The target is peptidyl-tRNA hydrolase, an enzyme that frees tRNA from unfinished peptides.

Target sequence: MVEYKQCIIIRDDLKLSKGKLAVQVAHAAVSAAEWASRSDLENWKEGGQKKVVLRVEKLQDLFELKEKARREGLSTALITDAGLTEIAPGTVTVLGIGPARADYIDKVTGNLKLV

The site spans several helices, an exposed strand edge and neighboring loops. The binder is a nanobody that meets it with framework residues and all three binding loops, CDR1, CDR2 and CDR3.

Starting nanobody: EVQLLESGGGEVQPGGSLRLSCAASGFTGKVVLMSWYRQAPGKQREWVSTIDLGGRTHYAESVKGRFTISRDNAKNTLYLQMSSLRAEDTAVYYCAAALLALDAANGFYYNTKDYWGQGTLVTVKP

In silico complex, binder last:
């Protein structure tokens, strides 16, 4: 009845290979899930661990979304490149949000575009 | 023990300047992403600026061109130089540190914990 999901936010302004982007999305998903409440995590797992990957235009959007997620009590994880990709080392690349109830997640990410 | 202590807030006239400082301690051997946030009376806290691990600076659109973030690694101090201040810049300014853990196999850092200072008040008089 109540839907749970996790959102992973990527930057349109970065040009990462498919493999590198996939690993970053995966790491954001695991890291954000580690900080979710036990109840949110368990409900999300029981519901099939729905994940949605969304996109934003630039880095500033990730920082704004992270603070917005914090206000809603949602877990987050930022991912930063350590120098093993095709982009500048130290670049913040991906933000994971949740898992949590979909209606709470939607307050933060409901206006964002799918990848 | 990890601590972030902001200072440098105060009252200033429109168009004026202030420099905020954030003394960071207890982060020896840790990798952190340092940022400034602010919260105006009756409003939600918002992101202001971040200096990334490569030393590149990033700003919210509302402050771009007026604020400059910098870091002194020798003193473990983060700064925010604020210029051309406006009434809407009135807020409590917070220093934040995002603690990062390294995934060496995949070449990424991920955020494990956030630390916040107590805040320093900046008032821009009408």
């Amino acid at each position: 009845m109540v839907e749970y999901k996790q959102c992973i936010i990527i930057r349109d302004d970065l040009k990462l290979s498919k493999g590198k982007l996939a690993v970053q999305v995966a790491h954001a998903a695991v890291s954000a899930a580690e900080w979710a409440s036990r109840s949110d995590l368990e409900n999300w797992k029981e519901g099939g661990q729905k994940k949605v990957v969304l996109r934003v235009e630039k880095l500033q959007d990730l920082f704004e979304l992270k603070e917005k997620a914090r206000r809603e009590g949602l877990s987050t994880a930022l991912i930063t490149d350590a120098g093993l990709t095709e982009i500048a080392p130290g670049t913040v690349t991906v933000l994971g949000i949740g898992p949590a109830r979909a209606d709470y997640i939607d307050k933060v990410t409901g206006n964002l575009k799918l990848v | 023990e990890v601590q972030l202590l902001e200072s440098g807030g105060g009252e200033v006239q429109p168009g004026g300047s202030l420099r905020l400082s954030c003394a960071a301690s207890g982060f020896t051997g840790k990798v952190v992403l340092m940022s400034w946030y602010r919260q105006a009376p009756g409003k939600q806290r918002e992101w202001v600026s971040t200096i990334d691990l490569g030393g590149r600076t990033h700003y919210a659109e509302s402050v771009k061109g007026r604020f400059t973030i910098s870091r002194d690694n020798a003193k473990n101090t983060l700064y925010l130089q604020m210029s051309s201040l406006r009434a809407e810049d009135t807020a409590v300014y917070y220093c934040a540190a995002a603690l990062l853990a390294l995934d060496a196999a995949n070449g990424f850092y991920y955020n494990t914990k956030d630390y916040w200072g107590q805040g320093t008040l900046v008032t821009v008089k009408p």

All structures and outcomes here come from computation, not from measurement. Numbering is sequential along each chain rather than by an antibody scheme, and residues belong to the nanobody unless marked as the target's.

## Variant 1: position 54

What does Gly54→Ala do in CDR2?

Result: The calculation rates it level with the starting nanobody, which remains the working design. Glycine grazes target Pro89 and Gly90, while alanine grazes only the proline. Leu53 also loses its packing against target Thr80, at no evident cost.

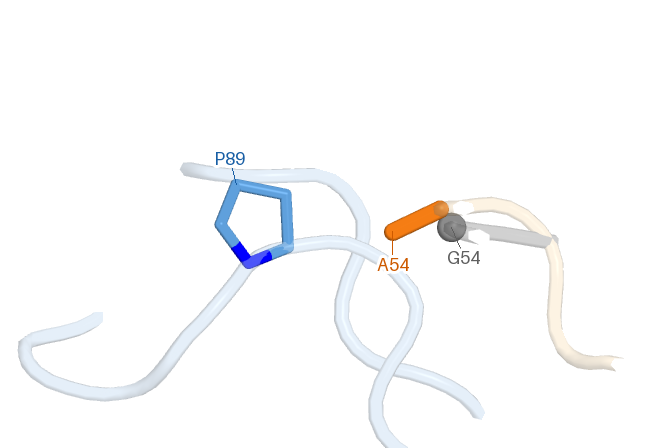
Gly54→Ala beside target Pro89, with the old side chain gray, the new one orange and the target blue. These views use one predicted model apiece and draw its polar contacts as dashes; the discussion ignores those that don't recur across predictions.

## Variant 2: positions 56 and 59

How does Arg56→Lys + Tyr59→Asn fare in the same loop?

Result: Predicted binding is about the same, and the pair is not kept. Arginine's hydrogen bond to the backbone of target Pro89 disappears, as does a backbone hydrogen bond between Arg45 and target Arg71, so neither seems essential. Position 59 brushes target Gln60 either way.

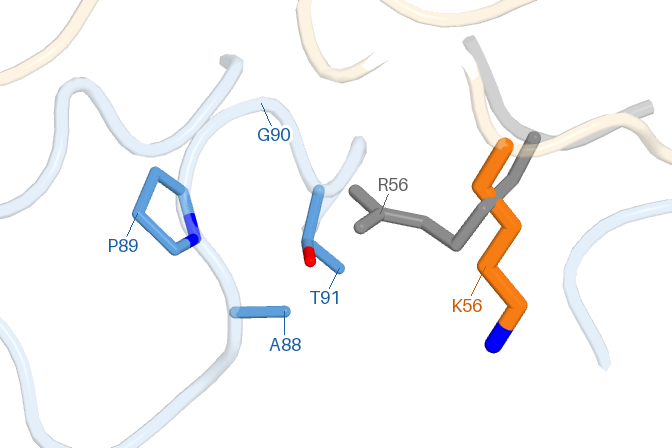
Arg56→Lys near target Ala88, Pro89, Gly90 and Thr91.

## Variant 3: positions 98 and 100

What follows from Ala98→Asp + Leu100→Gly in CDR3?

Result: The pair is favored by the calculation and enters the working design. Ala98 has no lasting partner, whereas aspartate forms a salt bridge with target Lys66. Glycine gives up leucine's faint touch on target Thr80. Elsewhere, His58 gains packing against target Phe63 and Trp116 against target Arg70, while Leu53 leaves target Thr80. The new charge pair plausibly helps, but neither mutation is tested alone.

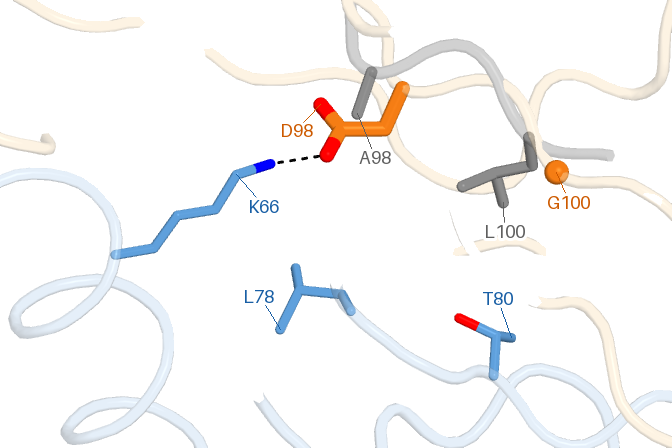
Ala98→Asp + Leu100→Gly with target Lys66, Leu78 and Thr80.

## Variant 4: position 113

Does Lys113→Ser in CDR3 change the prediction?

Result: Hardly, so lysine stays. Its long side chain lies against target Trp35, which serine only just reaches. That packing appears to contribute little.

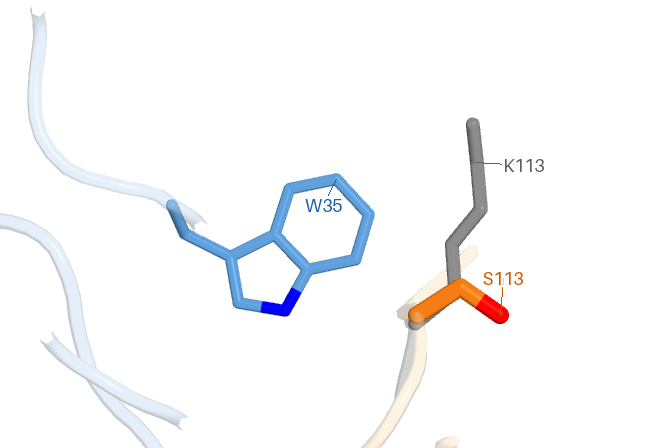
Lys113→Ser beside target Trp35.

## Variant 5: position 112

What about the neighboring mutation, Thr112→Gly?

Result: The calculation has no real preference, and threonine is retained. A backbone hydrogen bond with target Trp35 gives way to glancing contacts with target Trp35, Thr76 and Ala77, and Asn111 stops packing against that alanine. The loop seems to tolerate both losses.

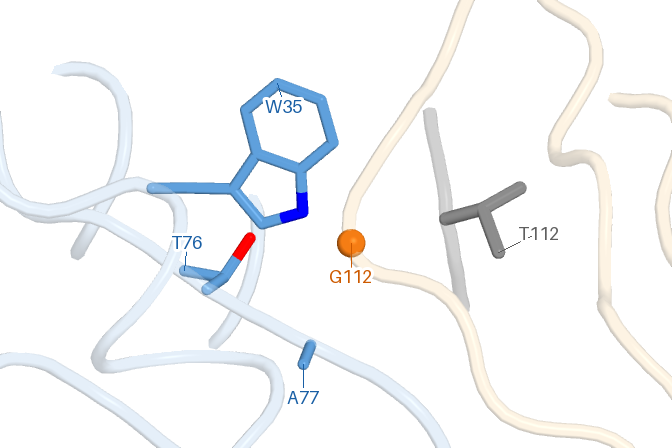
Thr112→Gly near target Trp35, Thr76 and Ala77, with the old binder overlaid on the new pose.

## Variant 6: positions 110 and 111

How does CDR3 take Tyr110→Phe + Asn111→Ser?

Result: Expected binding is similar, leaving the working design as it is. Either aromatic ring rests on target His27, suggesting that the tyrosine hydroxyl is dispensable. Serine loses asparagine's packing against target Ala77 and Leu78 but keeps the main-chain hydrogen bond to the latter.

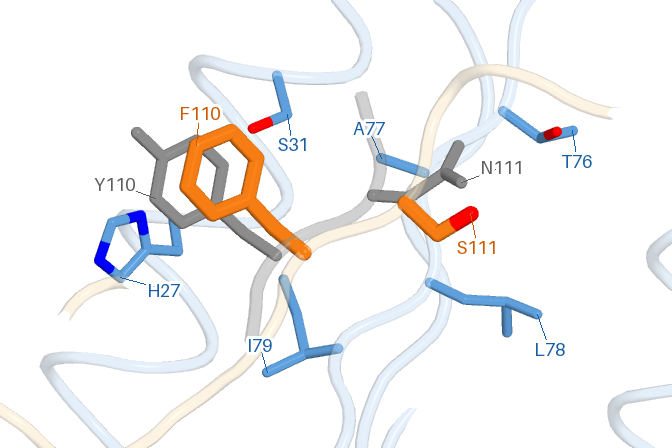
Tyr110→Phe + Asn111→Ser with target His27, Ser31 and Thr76 through Ile79.

## Variant 7: positions 58 and 111

What happens with His58→Tyr + Asn111→Val?

Result: This variant is expected to be a weaker binder and is dropped. In CDR2, tyrosine keeps histidine's contacts with target Leu59 and Phe63 and adds target Gln60. Valine holds the main-chain bond to target Leu78 but no longer packs against it or target Ala77. Thr112 also loses its bond with target Trp35. This pair alone cannot show which mutation is responsible.

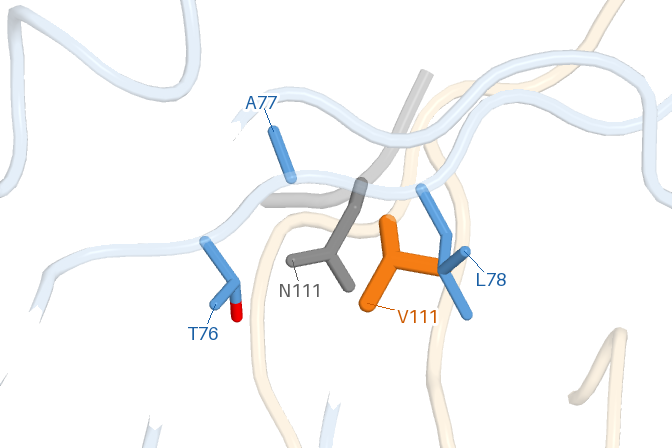
Asn111→Val, from the paired variant, beside target Thr76, Ala77 and Leu78.

## Variant 8: position 111

What does Asn111→Val do alone?

Result: It is disfavored by the calculation, so asparagine stays. Valine retains both the main-chain bond and packing with target Leu78 but misses target Ala77. Leu33 gains contact with target Thr80, and Asp52 with target Gly90. Lost packing is an incomplete explanation, because the serine variant loses it too without penalty. Valine's branched, nonpolar side chain may suit this spot less than a small polar one.

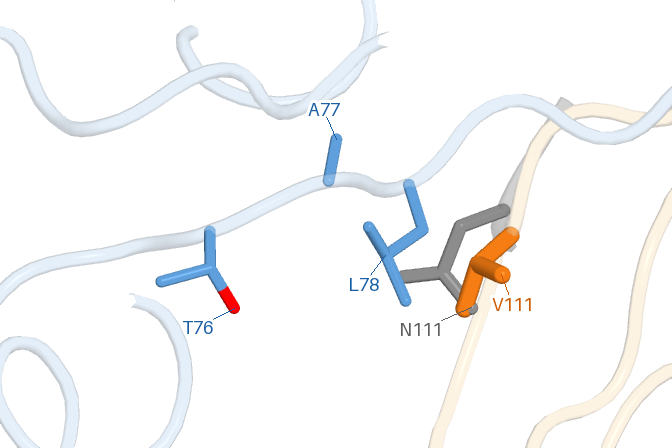
Asn111→Val beside target Thr76, Ala77 and Leu78.

## Variant 9: positions 32 and 33

How does Val32→Ala + Leu33→Phe play out in CDR1?

Result: A weaker binder is expected, and neither mutation is kept. Alanine loses a light touch on target Thr80. Phenylalanine reaches target Phe63 and Leu78 as well as leucine's partner, target Val92, and Asn111 gains a hydrogen bond to the backbone of target Leu78. These added contacts do not explain the decline.

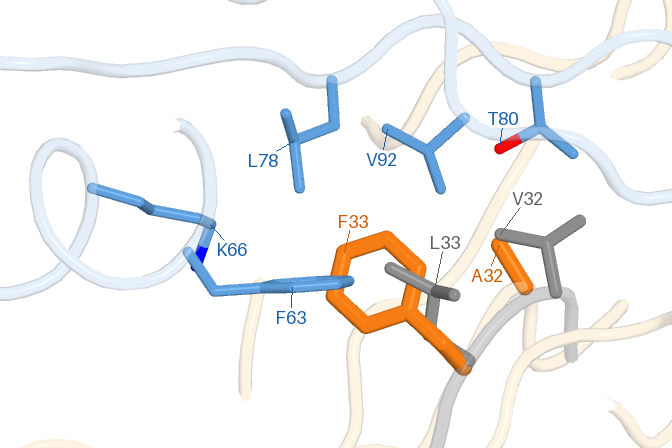
Val32→Ala + Leu33→Phe with target Phe63, Lys66, Leu78, Thr80 and Val92.

## Variant 10: position 108

What is the effect of Phe108→Ile in CDR3?

Result: The variant is expected to be a stronger binder and becomes the working design. Phenylalanine sits against target Gln24 and Ile79, whereas isoleucine meets target Val23, Gln24 and His27. A compact, branched hydrophobic group may fit this helix face more closely than a flat ring does.

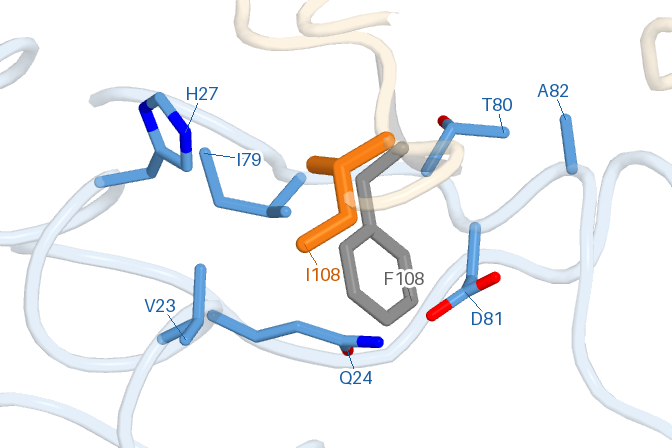
Phe108→Ile among target Val23, Gln24, His27 and Ile79 through Ala82.

## Variant 11: position 99

Does Leu99→Gly in CDR3 make a difference?

Result: The calculation finds essentially none, and leucine remains. Neither residue holds a steady contact with the target, which may explain the tolerance, although Asn111 does lose its packing against target Leu78.

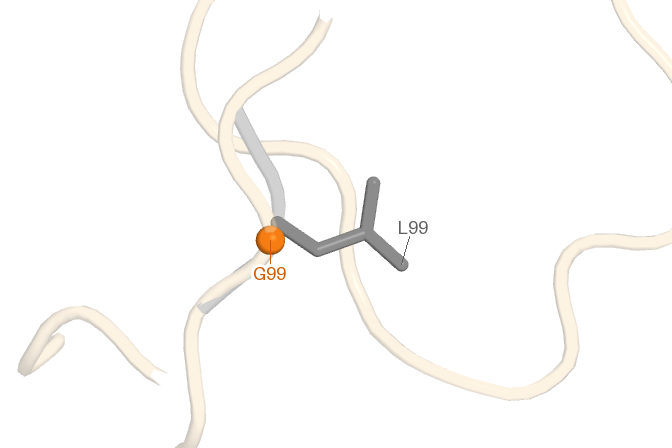
Leu99→Gly, with no target residue near enough to draw.

## Variant 12: position 102

Where does Leu102→Ile in CDR3 lead?

Result: Predicted binding holds level, and the mutation is not adopted. Leucine has no regular partner, and isoleucine merely skims target Ala82. Tyr109 picks up packing against target Thr80 without apparent benefit.

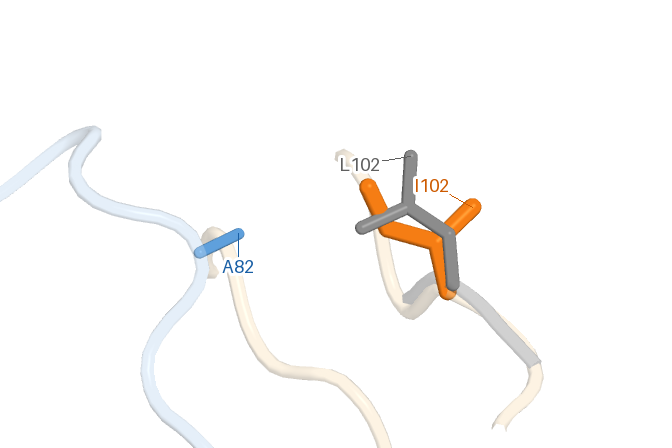
Leu102→Ile near target Ala82.

## Variant 13: position 114

How does the interface respond to Asp114→Val in CDR3?

Result: The calculation disfavors it, so aspartate stays. The carboxylate forms salt bridges with target Lys66 and Arg70, while uncharged valine only grazes the lysine. Losing a counter-charge at this basic patch probably outweighs a new contact between Leu53 and target Gly90.

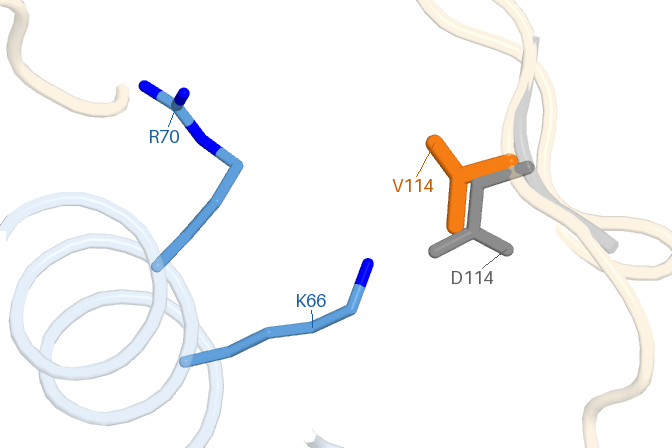
Asp114→Val beside target Lys66 and Arg70.

## Variant 14: position 109

What comes of Tyr109→Leu in CDR3?

Result: Leucine is expected to make a weaker binder and is set aside. Both residues pair with the backbone of target Thr80 and lean on target Ala82, and leucine adds packing against the threonine. The contacts offer no clear reason for the drop.

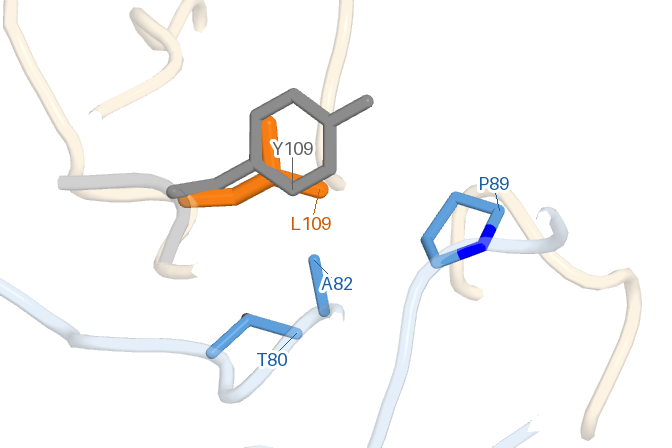
Tyr109→Leu with target Thr80, Ala82 and Pro89.

## Variant 15: position 54

How does Gly54→Lys fare in CDR2?

Result: It is disfavored by the calculation, and glycine remains. Either residue only brushes target Pro89 and Gly90, while Ile108 trades target Val23 for target Ile79. Since alanine is tolerated in the starting design, lysine's length or charge may be the difficulty, though the local contacts do not show how.

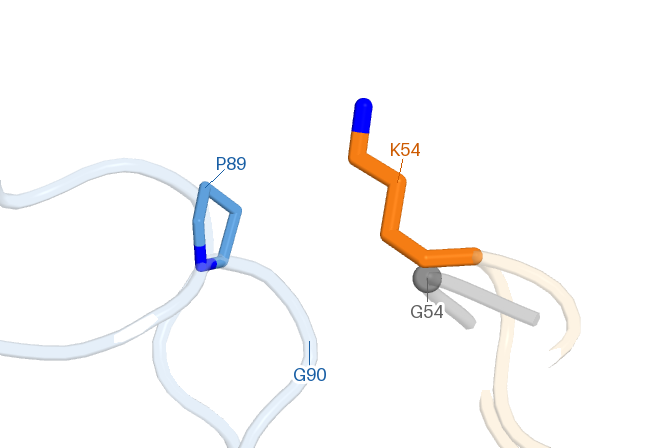
Gly54→Lys near target Pro89 and Gly90.

## Variant 16: position 109

What does the polar mutation Tyr109→Asn do?

Result: The prediction is for a weaker binder, so tyrosine is retained. Asparagine preserves the contacts with target Thr80 and Ala82, adding packing and a further backbone hydrogen bond at the threonine. With leucine also disfavored, the aromatic side chain may matter in a way contacts miss, perhaps by supporting the loop's shape.

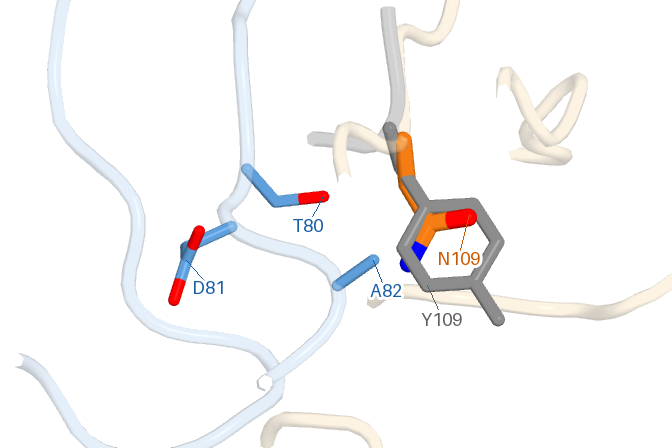
Tyr109→Asn beside target Thr80, Asp81 and Ala82.

## Variant 17: position 52

What happens with Asp52→Ser in CDR2?

Result: The calculation favors serine, which joins the working design. Aspartate scarcely meets target Gly90, but serine packs against it and hydrogen-bonds to its backbone. A small, neutral hydroxyl can probably approach this loop more easily than a carboxylate.

Other contacts shift too. His58 bonds to the same glycine's backbone and leaves target Phe63, Val32 settles against target Thr80, and Glu61 gains a backbone hydrogen bond with target Gln60. Hydrogen bonds from Arg45 to target Arg71 and from Arg56 to target Thr91 are lost.

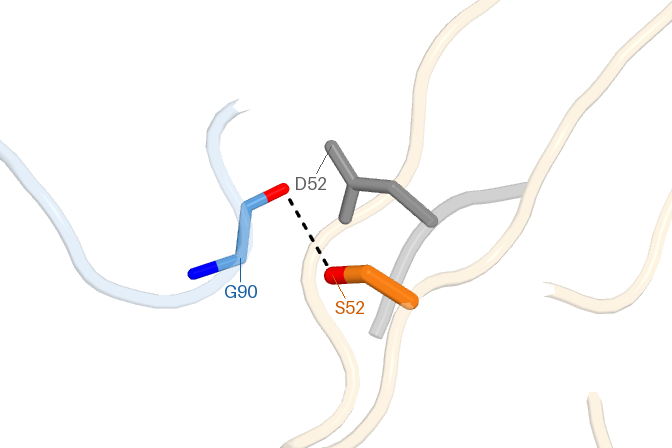
Asp52→Ser beside target Gly90.

## Variant 18: position 103

What does Asp103→Tyr do in CDR3?

Result: A far weaker binder is expected, and the mutation is discarded. Aspartate packs against and hydrogen-bonds to target His27, whereas tyrosine just grazes target Ser31. Tyr37 also loses target Glu67, and Ser52 and His58 lose their bonds to target Gly90. Replacing a short polar anchor with a bulky ring seems to disturb the wider interface.

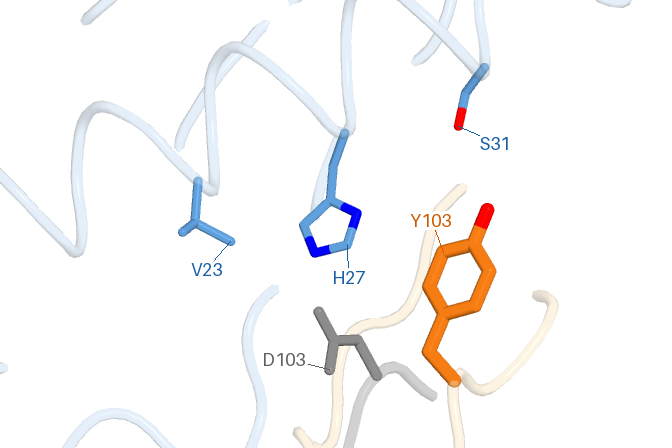
Asp103→Tyr with target Val23, His27 and Ser31.

## What does this target want from a binder?

The best design is variant 17, carrying Asp52→Ser + Ala98→Asp + Leu100→Gly + Phe108→Ile. It is strongly favored over the start, and its interface is predicted with confidence.

Final nanobody: EVQLLESGGGEVQPGGSLRLSCAASGFTGKVVLMSWYRQAPGKQREWVSTISLGGRTHYAESVKGRFTISRDNAKNTLYLQMSSLRAEDTAVYYCAADLGALDAANGIYYNTKDYWGQGTLVTVKP

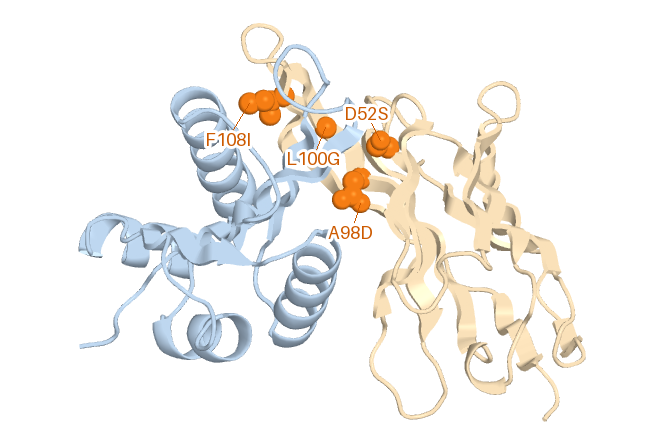
The final complex, with the target pale blue, the nanobody pale orange and side chains that differ from the start as orange spheres.

The predictions favor a CDR3 whose backbone pairs with target Ala82, Thr80 and Leu78 through Gly107, Tyr109 and Asn111. Along this stretch they prefer isoleucine at 108 against the target helix, tyrosine at 109 and a small polar residue at 111. They also favor aspartate at 103 for target His27 and at 114 for the basic patch around target Lys66. Asp98 is supported only together with Gly100, and its salt bridge does not persist in the final model.

In CDR2, the preference is for small, neutral Ser52 against target Gly90. Framework residues Tyr37, Gln44, Arg45 and Trp47 cover the helix bearing target Phe63, Glu67 and Arg71, though no variant tests them.

The calculations argue against tyrosine at 103 above all, and also against valine at 111 or 114, leucine or asparagine at 109, lysine at 54, and Ala32 combined with Phe33. Several disfavored variants gain contacts, so the predictions appear to reward matching shape and charge more than simply touching more of the target.